The target is a DUF3892 domain-containing protein from Tenacibaculum maritimum: MATYGISGAWEDATGAITHYTLHLIINHQIRKASIETKADVIQLVNNPKNTVNTLTWDYSSCNWKYGKTVHTVTRNNDTYLRSGPNNQQTDNLKHLIHYLI

The starting binder is a nanobody (VHH) of 122 residues: QWQLVESGGGLVQAGGSLRLSCTASGFTVSRGAMGWYRQTAGNEREWVAAIFPDGKTLYADSVKGRFTISRDNAKNTVYLQMNSLKPEDTAVYYCAAIAPREDDEYMLHEYWGQGTPVTVSS

Computed backbone of the complex, before any changes:
Amino acid sequence: MATYGISGAWEDATGAITHYTLHLIINHQIRKASIETKADVIQLVNNPKNTVNTLTWDYSSCNWKYGKTVHTVTRNNDTYLRSGPNNQQTDNLKHLIHYLI
Amino acid sequence: QWQLVESGGGLVQAGGSLRLSCTASGFTVSRGAMGWYRQTAGNEREWVAAIFPDGKTLYADSVKGRFTISRDNAKNTVYLQMNSLKPEDTAVYYCAAIAPREDDEYMLHEYWGQGTPVTVSS
């Protein structure tokens, strides 16, 4: 079982998400950051042994804050990552850092 | 301490080629989203190319087919091979990265080089 946090994302020129920033979480401590493909993150989220949350950086405390649980939504053979109650057919993880290409 | 150092810029005739290098210290390029940007006088900085840890590459339409981004993980270096150069490619070229630091893998950090000028004469 593993716990992960997602803190940011990259979009290509069409606005499609290509990669996410991912953090391993051990004993409630946010650890190693990495850049992972959308496909690999979907596999992590779909594995029932894993827990995946969003993370936001809180400048006032100089620490990460845990956000909402991440889930997948699949429509027309496309899979999206979502958080919160809205299951629309878009990648929309709230409070992420969006890196521009 | 962290650093990105560009090299390989210079003067070249139209139709020619240059290879830019960007060597990183303080972080590992294969763990970063690495990119090249360029800026002409009086204009905003323009994205040129990117390479991601999984090896995926992306290019701006203006350079696609002429420029190639690559990396050599053993040398901790990213390259931009620029072929079929045009006077419009004249700019200062910057290497940039989003990557974890070796001494702080907790966060991803943004790094920029100092820039290397490229002039393409007609």

The site consists mostly of strands. The target's Trp10 meets all three of the binder's recognition loops (CDRs). The target's His19, Ile35 and Thr37 face CDR2, its Ala33, Trp57 and Trp64 face CDR3, and its terminal Ile101 rests against CDR2 and the framework. Numbering runs sequentially along each chain and follows no antibody scheme.

All structures and binding outcomes here are computed predictions, not measurements. Each variant is made from the best design so far, called the baseline, and is compared with it. Swaps are carried forward only where stated.

## Variant 1: Phe52→Ser

Phe52 in CDR2 lies against the target's Trp10, His19 and Ile101. For the binder carrying Phe52→Ser, the predicted association is disfavored relative to the baseline. No reliable pose emerges, so the serine's contacts are unknown. A small polar side chain probably cannot cover the aromatic and aliphatic surfaces that the ring spans.

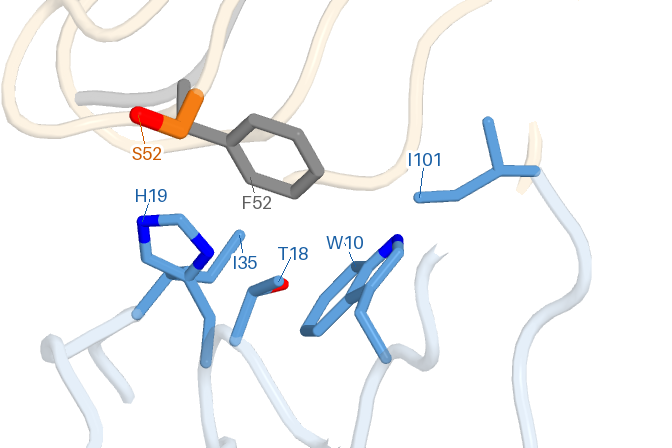
Phe52→Ser is laid onto the baseline pose, with the old side chain gray, the new one orange, and target residues including Trp10, His19 and Ile101 blue. These views use one predicted model apiece and draw its polar contacts as dashes; the description keeps to bonds found in a majority of the models.

## Variant 2: Gly32→Val

Gly32 in CDR1 only grazes the target's Ile35. After Gly32→Val, modelled binding deteriorates. The complex is too uncertain to show why. Glycine takes little room and allows unusual backbone angles, so a branched side chain may crowd or reshape the loop.

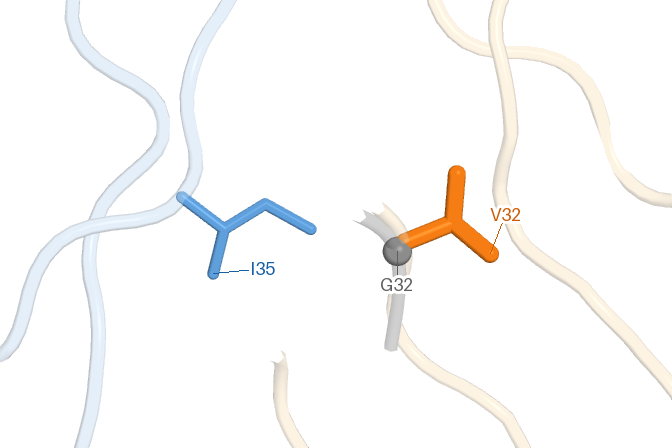
Gly32→Val is shown beside the target's Ile35.

## Variant 3: Pro53→Arg/Glu105→Tyr

Pro53 in CDR2 rests on the target's Ile35, while Glu105 in CDR3 shares a backbone hydrogen bond with the target's Ala33. In the prediction, Pro53→Arg/Glu105→Tyr seems to diminish affinity. Neither new side chain can be placed with confidence. Trading a rigid, nonpolar proline for a flexible cation beside isoleucine could be costly, but either swap may be responsible.

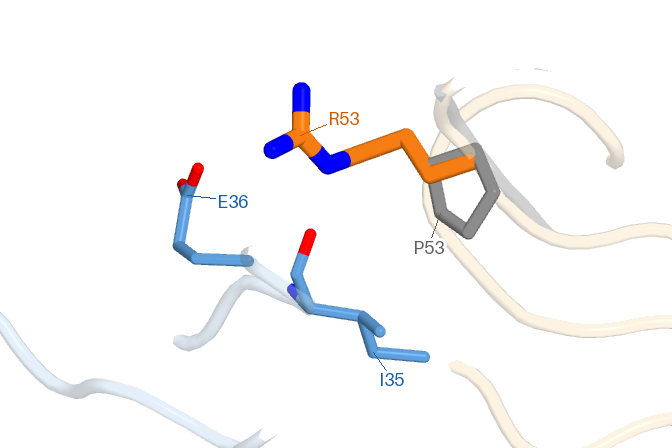
Pro53→Arg is overlaid on the baseline pose near the target's Ile35 and Glu36.

## Variant 4: Ala33→Val

The binder's Ala33, in CDR1, touches the target's Trp10. With Ala33→Val, the computed association is on par with the baseline, which stays in place. Valine keeps that contact and reaches the target's Ile35, while the binder's Glu105 and Leu108 pick up the target's Lys32 and Ile35, respectively. There appears to be room for a little more hydrocarbon, although the added contacts bring no evident benefit.

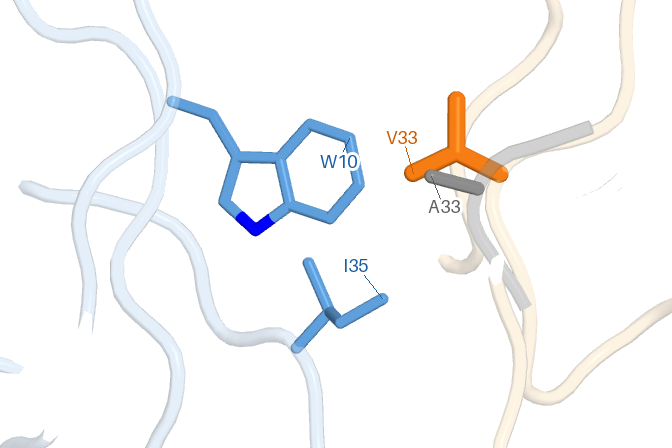
Ala33→Val is shown with the target's Trp10 and Ile35.

## Variant 5: Asp54→Gln

Asp54 in CDR2 hydrogen-bonds to the target's His19 and leans on its Thr37. Predicted binding after Asp54→Gln remains comparable, and aspartate is retained. Glutamine still meets Thr37 but bonds instead to the backbone of the target's Ile35. The binder's Lys56 loses its packing against His19, while CDR3 gains contacts with the target's Lys32, Ile35 and Tyr99. These gains and losses may roughly cancel.

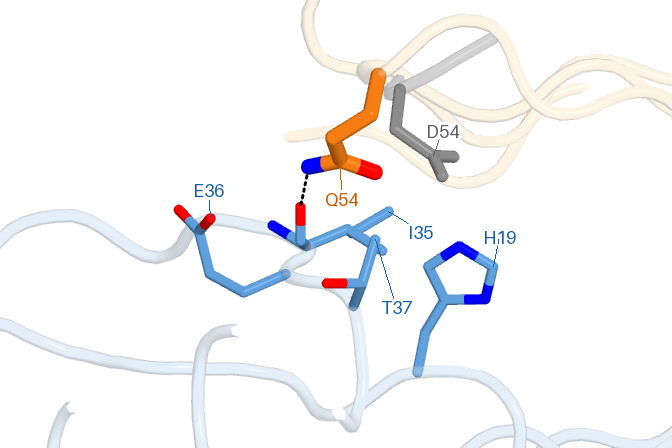
Asp54→Gln is shown among the target's His19, Ile35, Glu36 and Thr37.

## Variant 6: Leu58→Arg

Leu58 in CDR2 contacts the target's Asp12 and Ile101. Leu58→Arg seems to enhance predicted affinity, and the variant becomes the baseline. Arginine lies against the target's Thr18. Elsewhere, the binder's Leu108 gains the target's Ile35, and Lys56 eases away from the target's His19. A cation plausibly suits the target's acidic Glu11 and Asp12 better than leucine does, although no salt bridge is modelled.

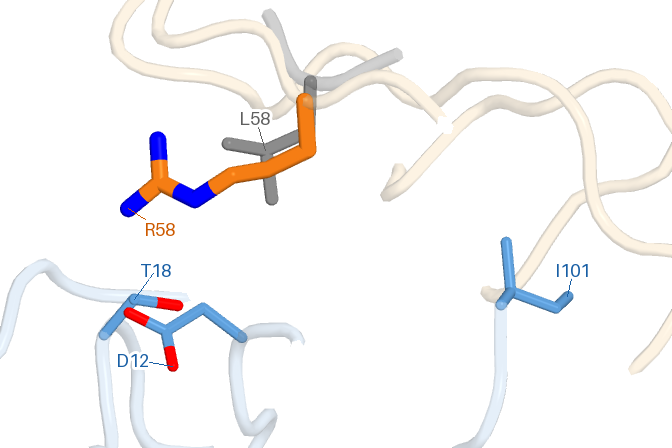
Leu58→Arg is shown with the target's Asp12, Thr18 and Ile101.

## Variant 7: Tyr106→Ser

Tyr106 in CDR3 sits against the target's Ile30, Trp57 and Trp64. For the binder carrying Tyr106→Ser, the predicted association is favored over the baseline, and the swap is carried forward. Ser106 makes a backbone hydrogen bond to the target's His23, as tyrosine does in the starting design. The ring's packing is gone, and the binder's Met107 loses the target's Trp64, so contacts alone explain the gain poorly. A smaller residue may let the loop settle with less strain.

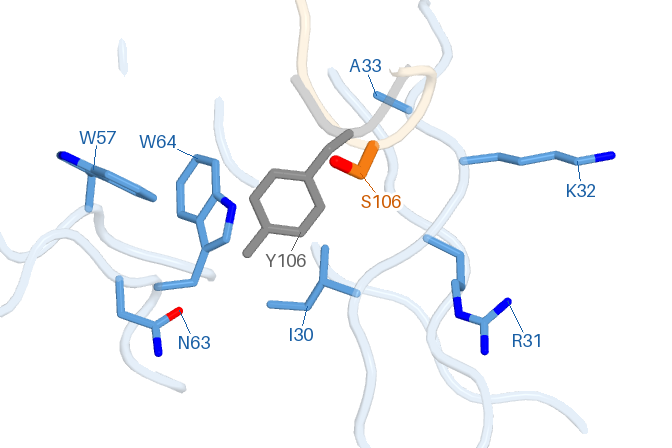
Tyr106→Ser is shown with target residues including Ile30, Trp57 and Trp64.

## Variant 8: Phe52→Leu

In this baseline, Phe52 of CDR2 touches the target's Trp10 and His19. Computed binding deteriorates after Phe52→Leu. Leucine keeps His19 but loses Trp10, and the binder's Tyr37 gives up a hydrogen bond to the backbone of the target's Leu100. New contacts from the binder's Trp47, Asp54 and Arg58 apparently do not compensate. Together with the serine result, this suggests that the position needs the reach of a flat ring as well as hydrophobicity.

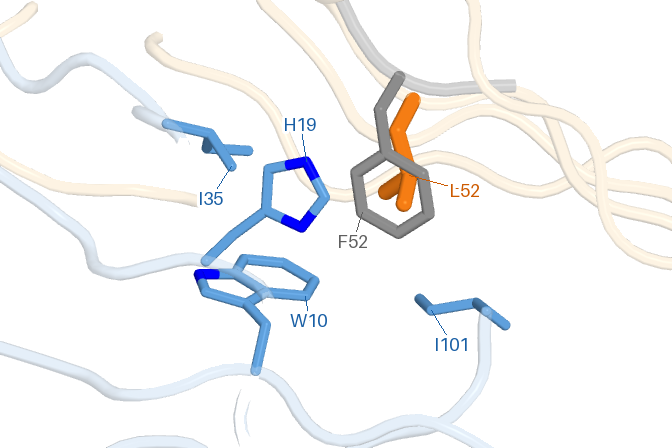
Phe52→Leu is shown among the target's Trp10, His19, Ile35 and Ile101.

## Variant 9: Arg58→Leu/Ser106→Phe

Arg58 in CDR2 now hydrogen-bonds to the backbone of the target's Glu11 and touches its Asp12, while the backbone of Ser106 in CDR3 bonds to the target's His23. Arg58→Leu/Ser106→Phe is predicted to diminish affinity greatly. Leucine retains only Asp12, phenylalanine lies on the target's Arg31, and both hydrogen bonds disappear. Restoring leucine and an aromatic ring runs against the two earlier gains, so both swaps may contribute.

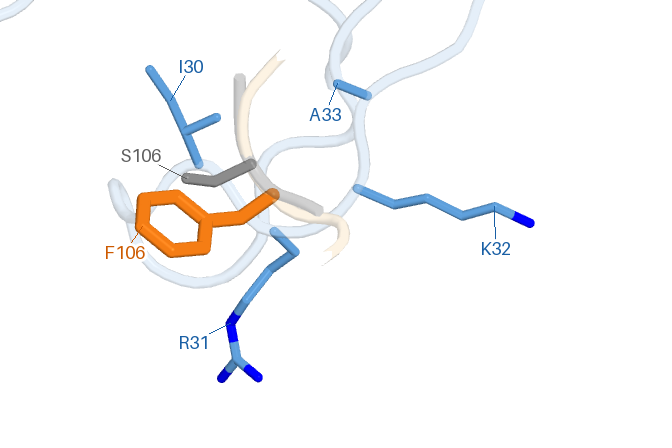
Ser106→Phe is shown beside the target's Ile30, Arg31, Lys32 and Ala33.

## Variant 10: Asp54→Asn/Ser106→Asp

Asp54 in CDR2 engages the target's His19 and Thr37, and Ser106 in CDR3 holds its backbone bond to the target's His23. With Asp54→Asn/Ser106→Asp, the modelled association is strongly disfavored relative to the baseline. No dependable structure results. Net charge is unchanged, which points to local effects, but this pair alone cannot show which loop suffers.

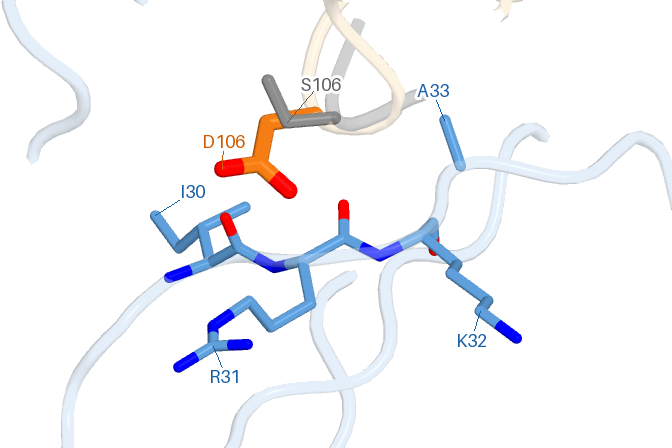
Ser106→Asp is laid onto the baseline pose beside the target's Ile30 through Ala33.

## Variant 11: Ser106→Asp

Here Ser106 of CDR3, with its backbone bond to the target's His23, is changed alone. Predicted binding after Ser106→Asp deteriorates. Aspartate keeps the bond and touches the target's Arg31, while the binder's Ala96 and Met107 gain the target's Ile101 and Trp64, respectively. These contacts do not account for the loss. One possible cost is stripping water from a carboxylate that forms no salt bridge in return.

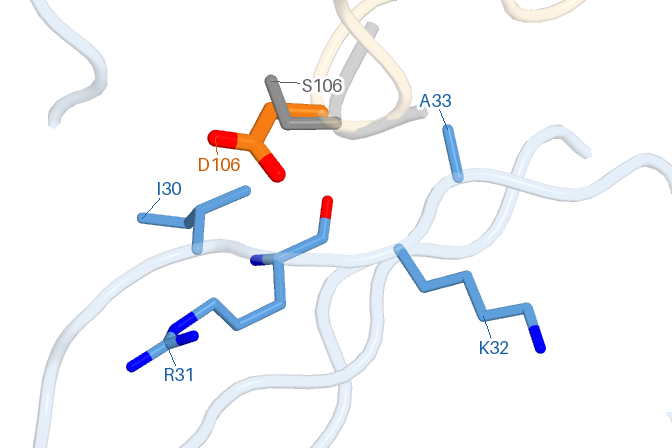
Ser106→Asp is shown with the target's Ile30, Arg31, Lys32 and Ala33.

## Variant 12: Asp54→His/Glu105→Tyr

Asp54 in CDR2 meets the target's His19 and Thr37, and Glu105 in CDR3 pairs backbone to backbone with the target's Ala33. Asp54→His/Glu105→Tyr seems to diminish computed affinity sharply. The binder's placement is uncertain. Both swaps put a ring in place of an acid, so added bulk or lost charge at either position could be the cause.

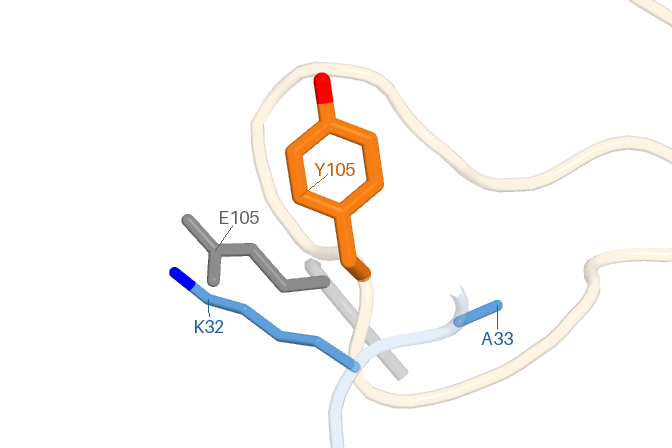
Glu105→Tyr is shown near the target's Lys32 and Ala33.

## Variant 13: Ile98→Trp

Ile98 in CDR3 contacts the target's Trp10, Tyr99 and Ile101. For the binder carrying Ile98→Trp, the predicted association is favored, making this the new baseline. Tryptophan meets the same partners, and its broad indole probably fills the space among them more completely. The binder's Trp47 and Phe52 now reach Ile101, and its Met107 regains the target's Trp64. In exchange, the binder's Tyr37 loses its bond to the target's Leu100, and Leu108 leaves the target's Ala33.

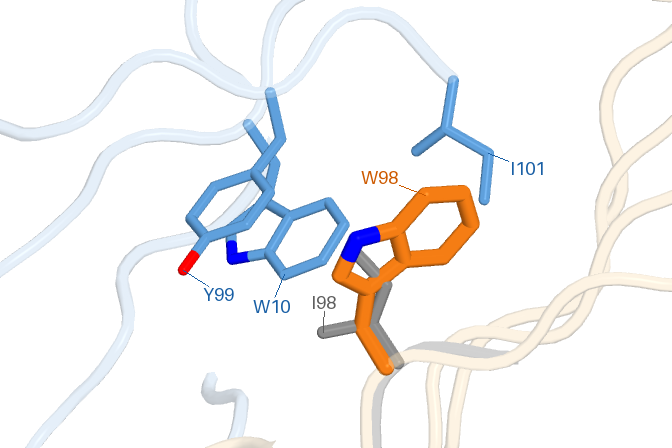
Ile98→Trp is shown among the target's Trp10, Tyr99 and Ile101.

## Variant 14: Met107→Glu/Leu108→Phe

In CDR3, Met107 lies against the target's Trp57 and Trp64, and Leu108 against its Trp10, Thr21 and Ile35. After Met107→Glu/Leu108→Phe, modelled binding deteriorates severely. Glutamate merely brushes methionine's former partners. Phenylalanine keeps Thr21 and Ile35 but trades Trp10 for the target's Ala33 and Ser34. Both swaps thus weaken packing against target tryptophans, a likely cost that cannot be divided between them.

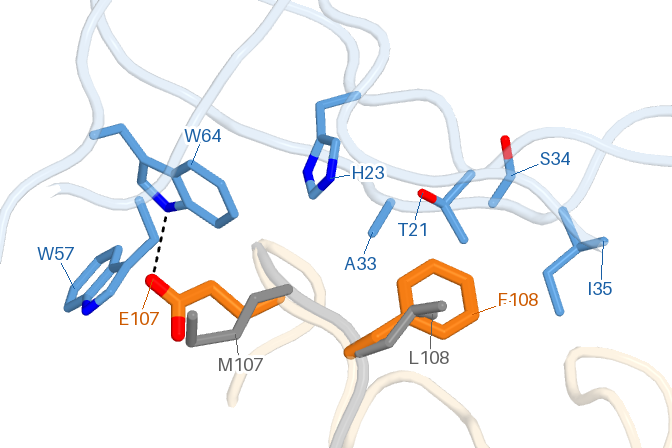
Met107→Glu/Leu108→Phe is shown with target residues including Thr21, Ile35, Trp57 and Trp64.

## Variant 15: Leu108→Trp

Leu108 of CDR3, set among the target's Trp10, Thr21 and Ile35, is now changed alone. Leu108→Trp is expected to diminish affinity greatly. The prediction offers no trustworthy pose, but a space that fits leucine may well be too tight for a rigid indole.

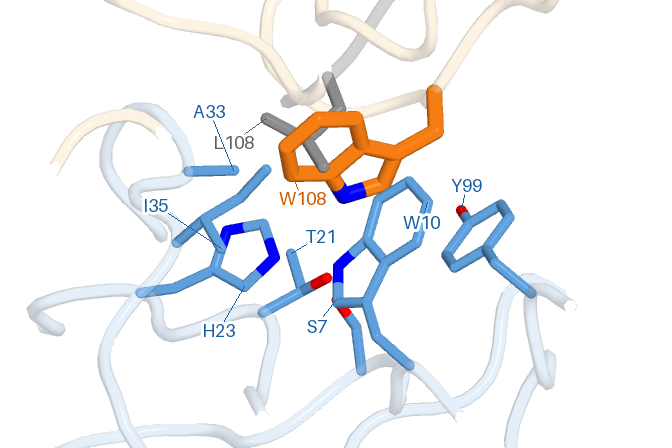
Leu108→Trp is shown with target residues including Trp10, Thr21 and Ile35.

## Variant 16: Ala33→Glu

The binder's Ala33, in CDR1, still rests on the target's Trp10. With Ala33→Glu, the computed association is heavily disfavored relative to the baseline. The new contacts cannot be assigned reliably. Since valine is tolerated in an earlier baseline, the likely difficulty is fitting a longer, charged side chain against a nonpolar surface.

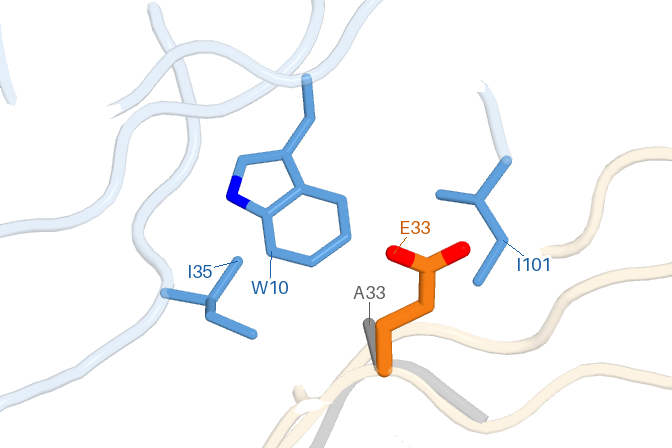
Ala33→Glu is overlaid on the baseline pose with the target's Trp10, Ile35 and Ile101.

## Variant 17: Phe52→Lys/Met107→Trp

Phe52 in CDR2 spans the target's Trp10, His19 and Ile101, while Met107 in CDR3 meets its Trp57 and Trp64. Predicted binding deteriorates steeply after Phe52→Lys/Met107→Trp. The geometry of the complex is unresolved. Losing the phenyl ring is probably harmful, as in the single swaps at that position, and the bulk of the new tryptophan may add to the cost.

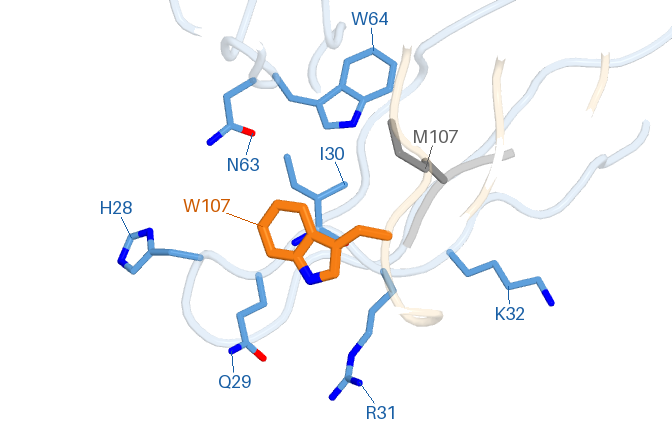
Met107→Trp is shown with target residues including Ile30, Asn63 and Trp64.

## Variant 18: Lys56→Tyr/Glu105→Asp

Lys56 in CDR2 scarcely reaches the target's His19, and Glu105 in CDR3 shares a backbone bond with the target's Ala33. Lys56→Tyr/Glu105→Asp seems to enhance predicted affinity, and both swaps enter the baseline.

Tyrosine lies against the target's Thr18 and His19. Aspartate keeps the backbone bond and nestles against the target's Arg31 and Lys32, forming a salt bridge with the former and hydrogen bonds to the backbone of the latter. The binder's Ser106 adds a backbone bond to the target's Trp64, and Phe52 reaches the target's Ile35. The shorter acid may let the backbones pair more closely while the ring covers unused surface, but neither swap is tested alone.

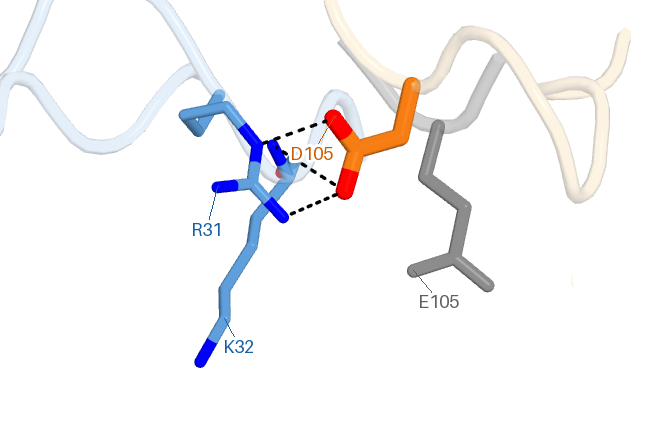
Glu105→Asp is shown beside the target's Arg31 and Lys32.

## Variant 19: Asp54→Asn

Asp54 in CDR2 retains its hydrogen bond to the target's His19 and its contact with the target's Thr37. For the binder carrying Asp54→Asn, the predicted association is strongly disfavored relative to the baseline. There is no reliable pose to interpret. Lost charge alone is an incomplete explanation, because neutral glutamine is tolerated in the starting design. Asparagine may be a poorer partner for His19 yet too short for glutamine's alternative bond, though the differing baselines could also matter.

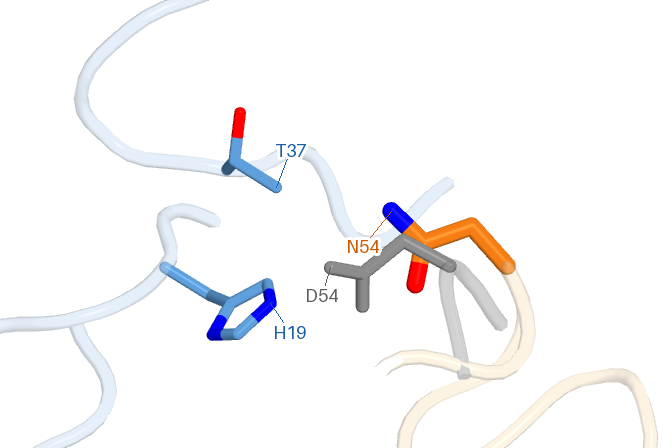
Asp54→Asn is shown with the target's His19 and Thr37.

## The resulting design

The best design overall is variant 18, which differs from the start by Lys56→Tyr/Leu58→Arg/Ile98→Trp/Glu105→Asp/Tyr106→Ser. Its predicted binding is far better than that of the starting design, and its interface is modelled with confidence.

Its sequence is: QWQLVESGGGLVQAGGSLRLSCTASGFTVSRGAMGWYRQTAGNEREWVAAIFPDGYTRYADSVKGRFTISRDNAKNTVYLQMNSLKPEDTAVYYCAAWAPREDDDSMLHEYWGQGTPVTVSS

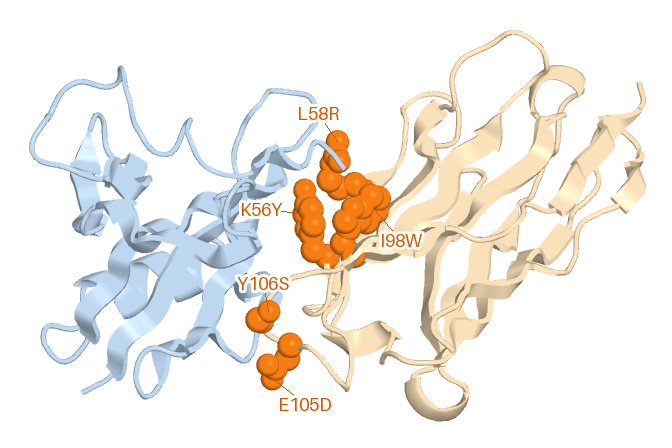
The whole final complex is shown with the target pale blue, the binder pale orange, and the side chains that differ from the start as orange spheres.

## What the target wants from a binder

The predictions favor a closely fitted nonpolar core around the target's Trp10. The binder supplies phenylalanine at 52, tryptophan at 98, leucine at 108 and a small nonpolar residue, alanine or valine, at 33. Its Met107 covers a second patch formed by the target's Trp57 and Trp64. Size must be judged position by position, since tryptophan improves predicted binding at 98 and greatly weakens it at 108.

Around this core, the predictions favor well-placed polar groups on the binder: arginine at 58 near the target's Glu11 and Asp12, aspartate at 54 facing its His19, and a small, neutral serine at 106, where the backbone does the bonding. Tyrosine at 56 and aspartate at 105 are favored as a pair, one covering the target's Thr18 and His19 and the other engaging its Arg31 through Ala33.

The single swaps to avoid in the binder are serine or leucine at 52, valine at 32, glutamate at 33, asparagine at 54, aspartate at 106 and tryptophan at 108. Replacing Pro53 or Met107, or placing tyrosine at 105, is tested only in combination, so the case against those changes is less certain. Throughout, the predictions favor a side chain whose size and polarity suit its surroundings over one that simply makes more contacts.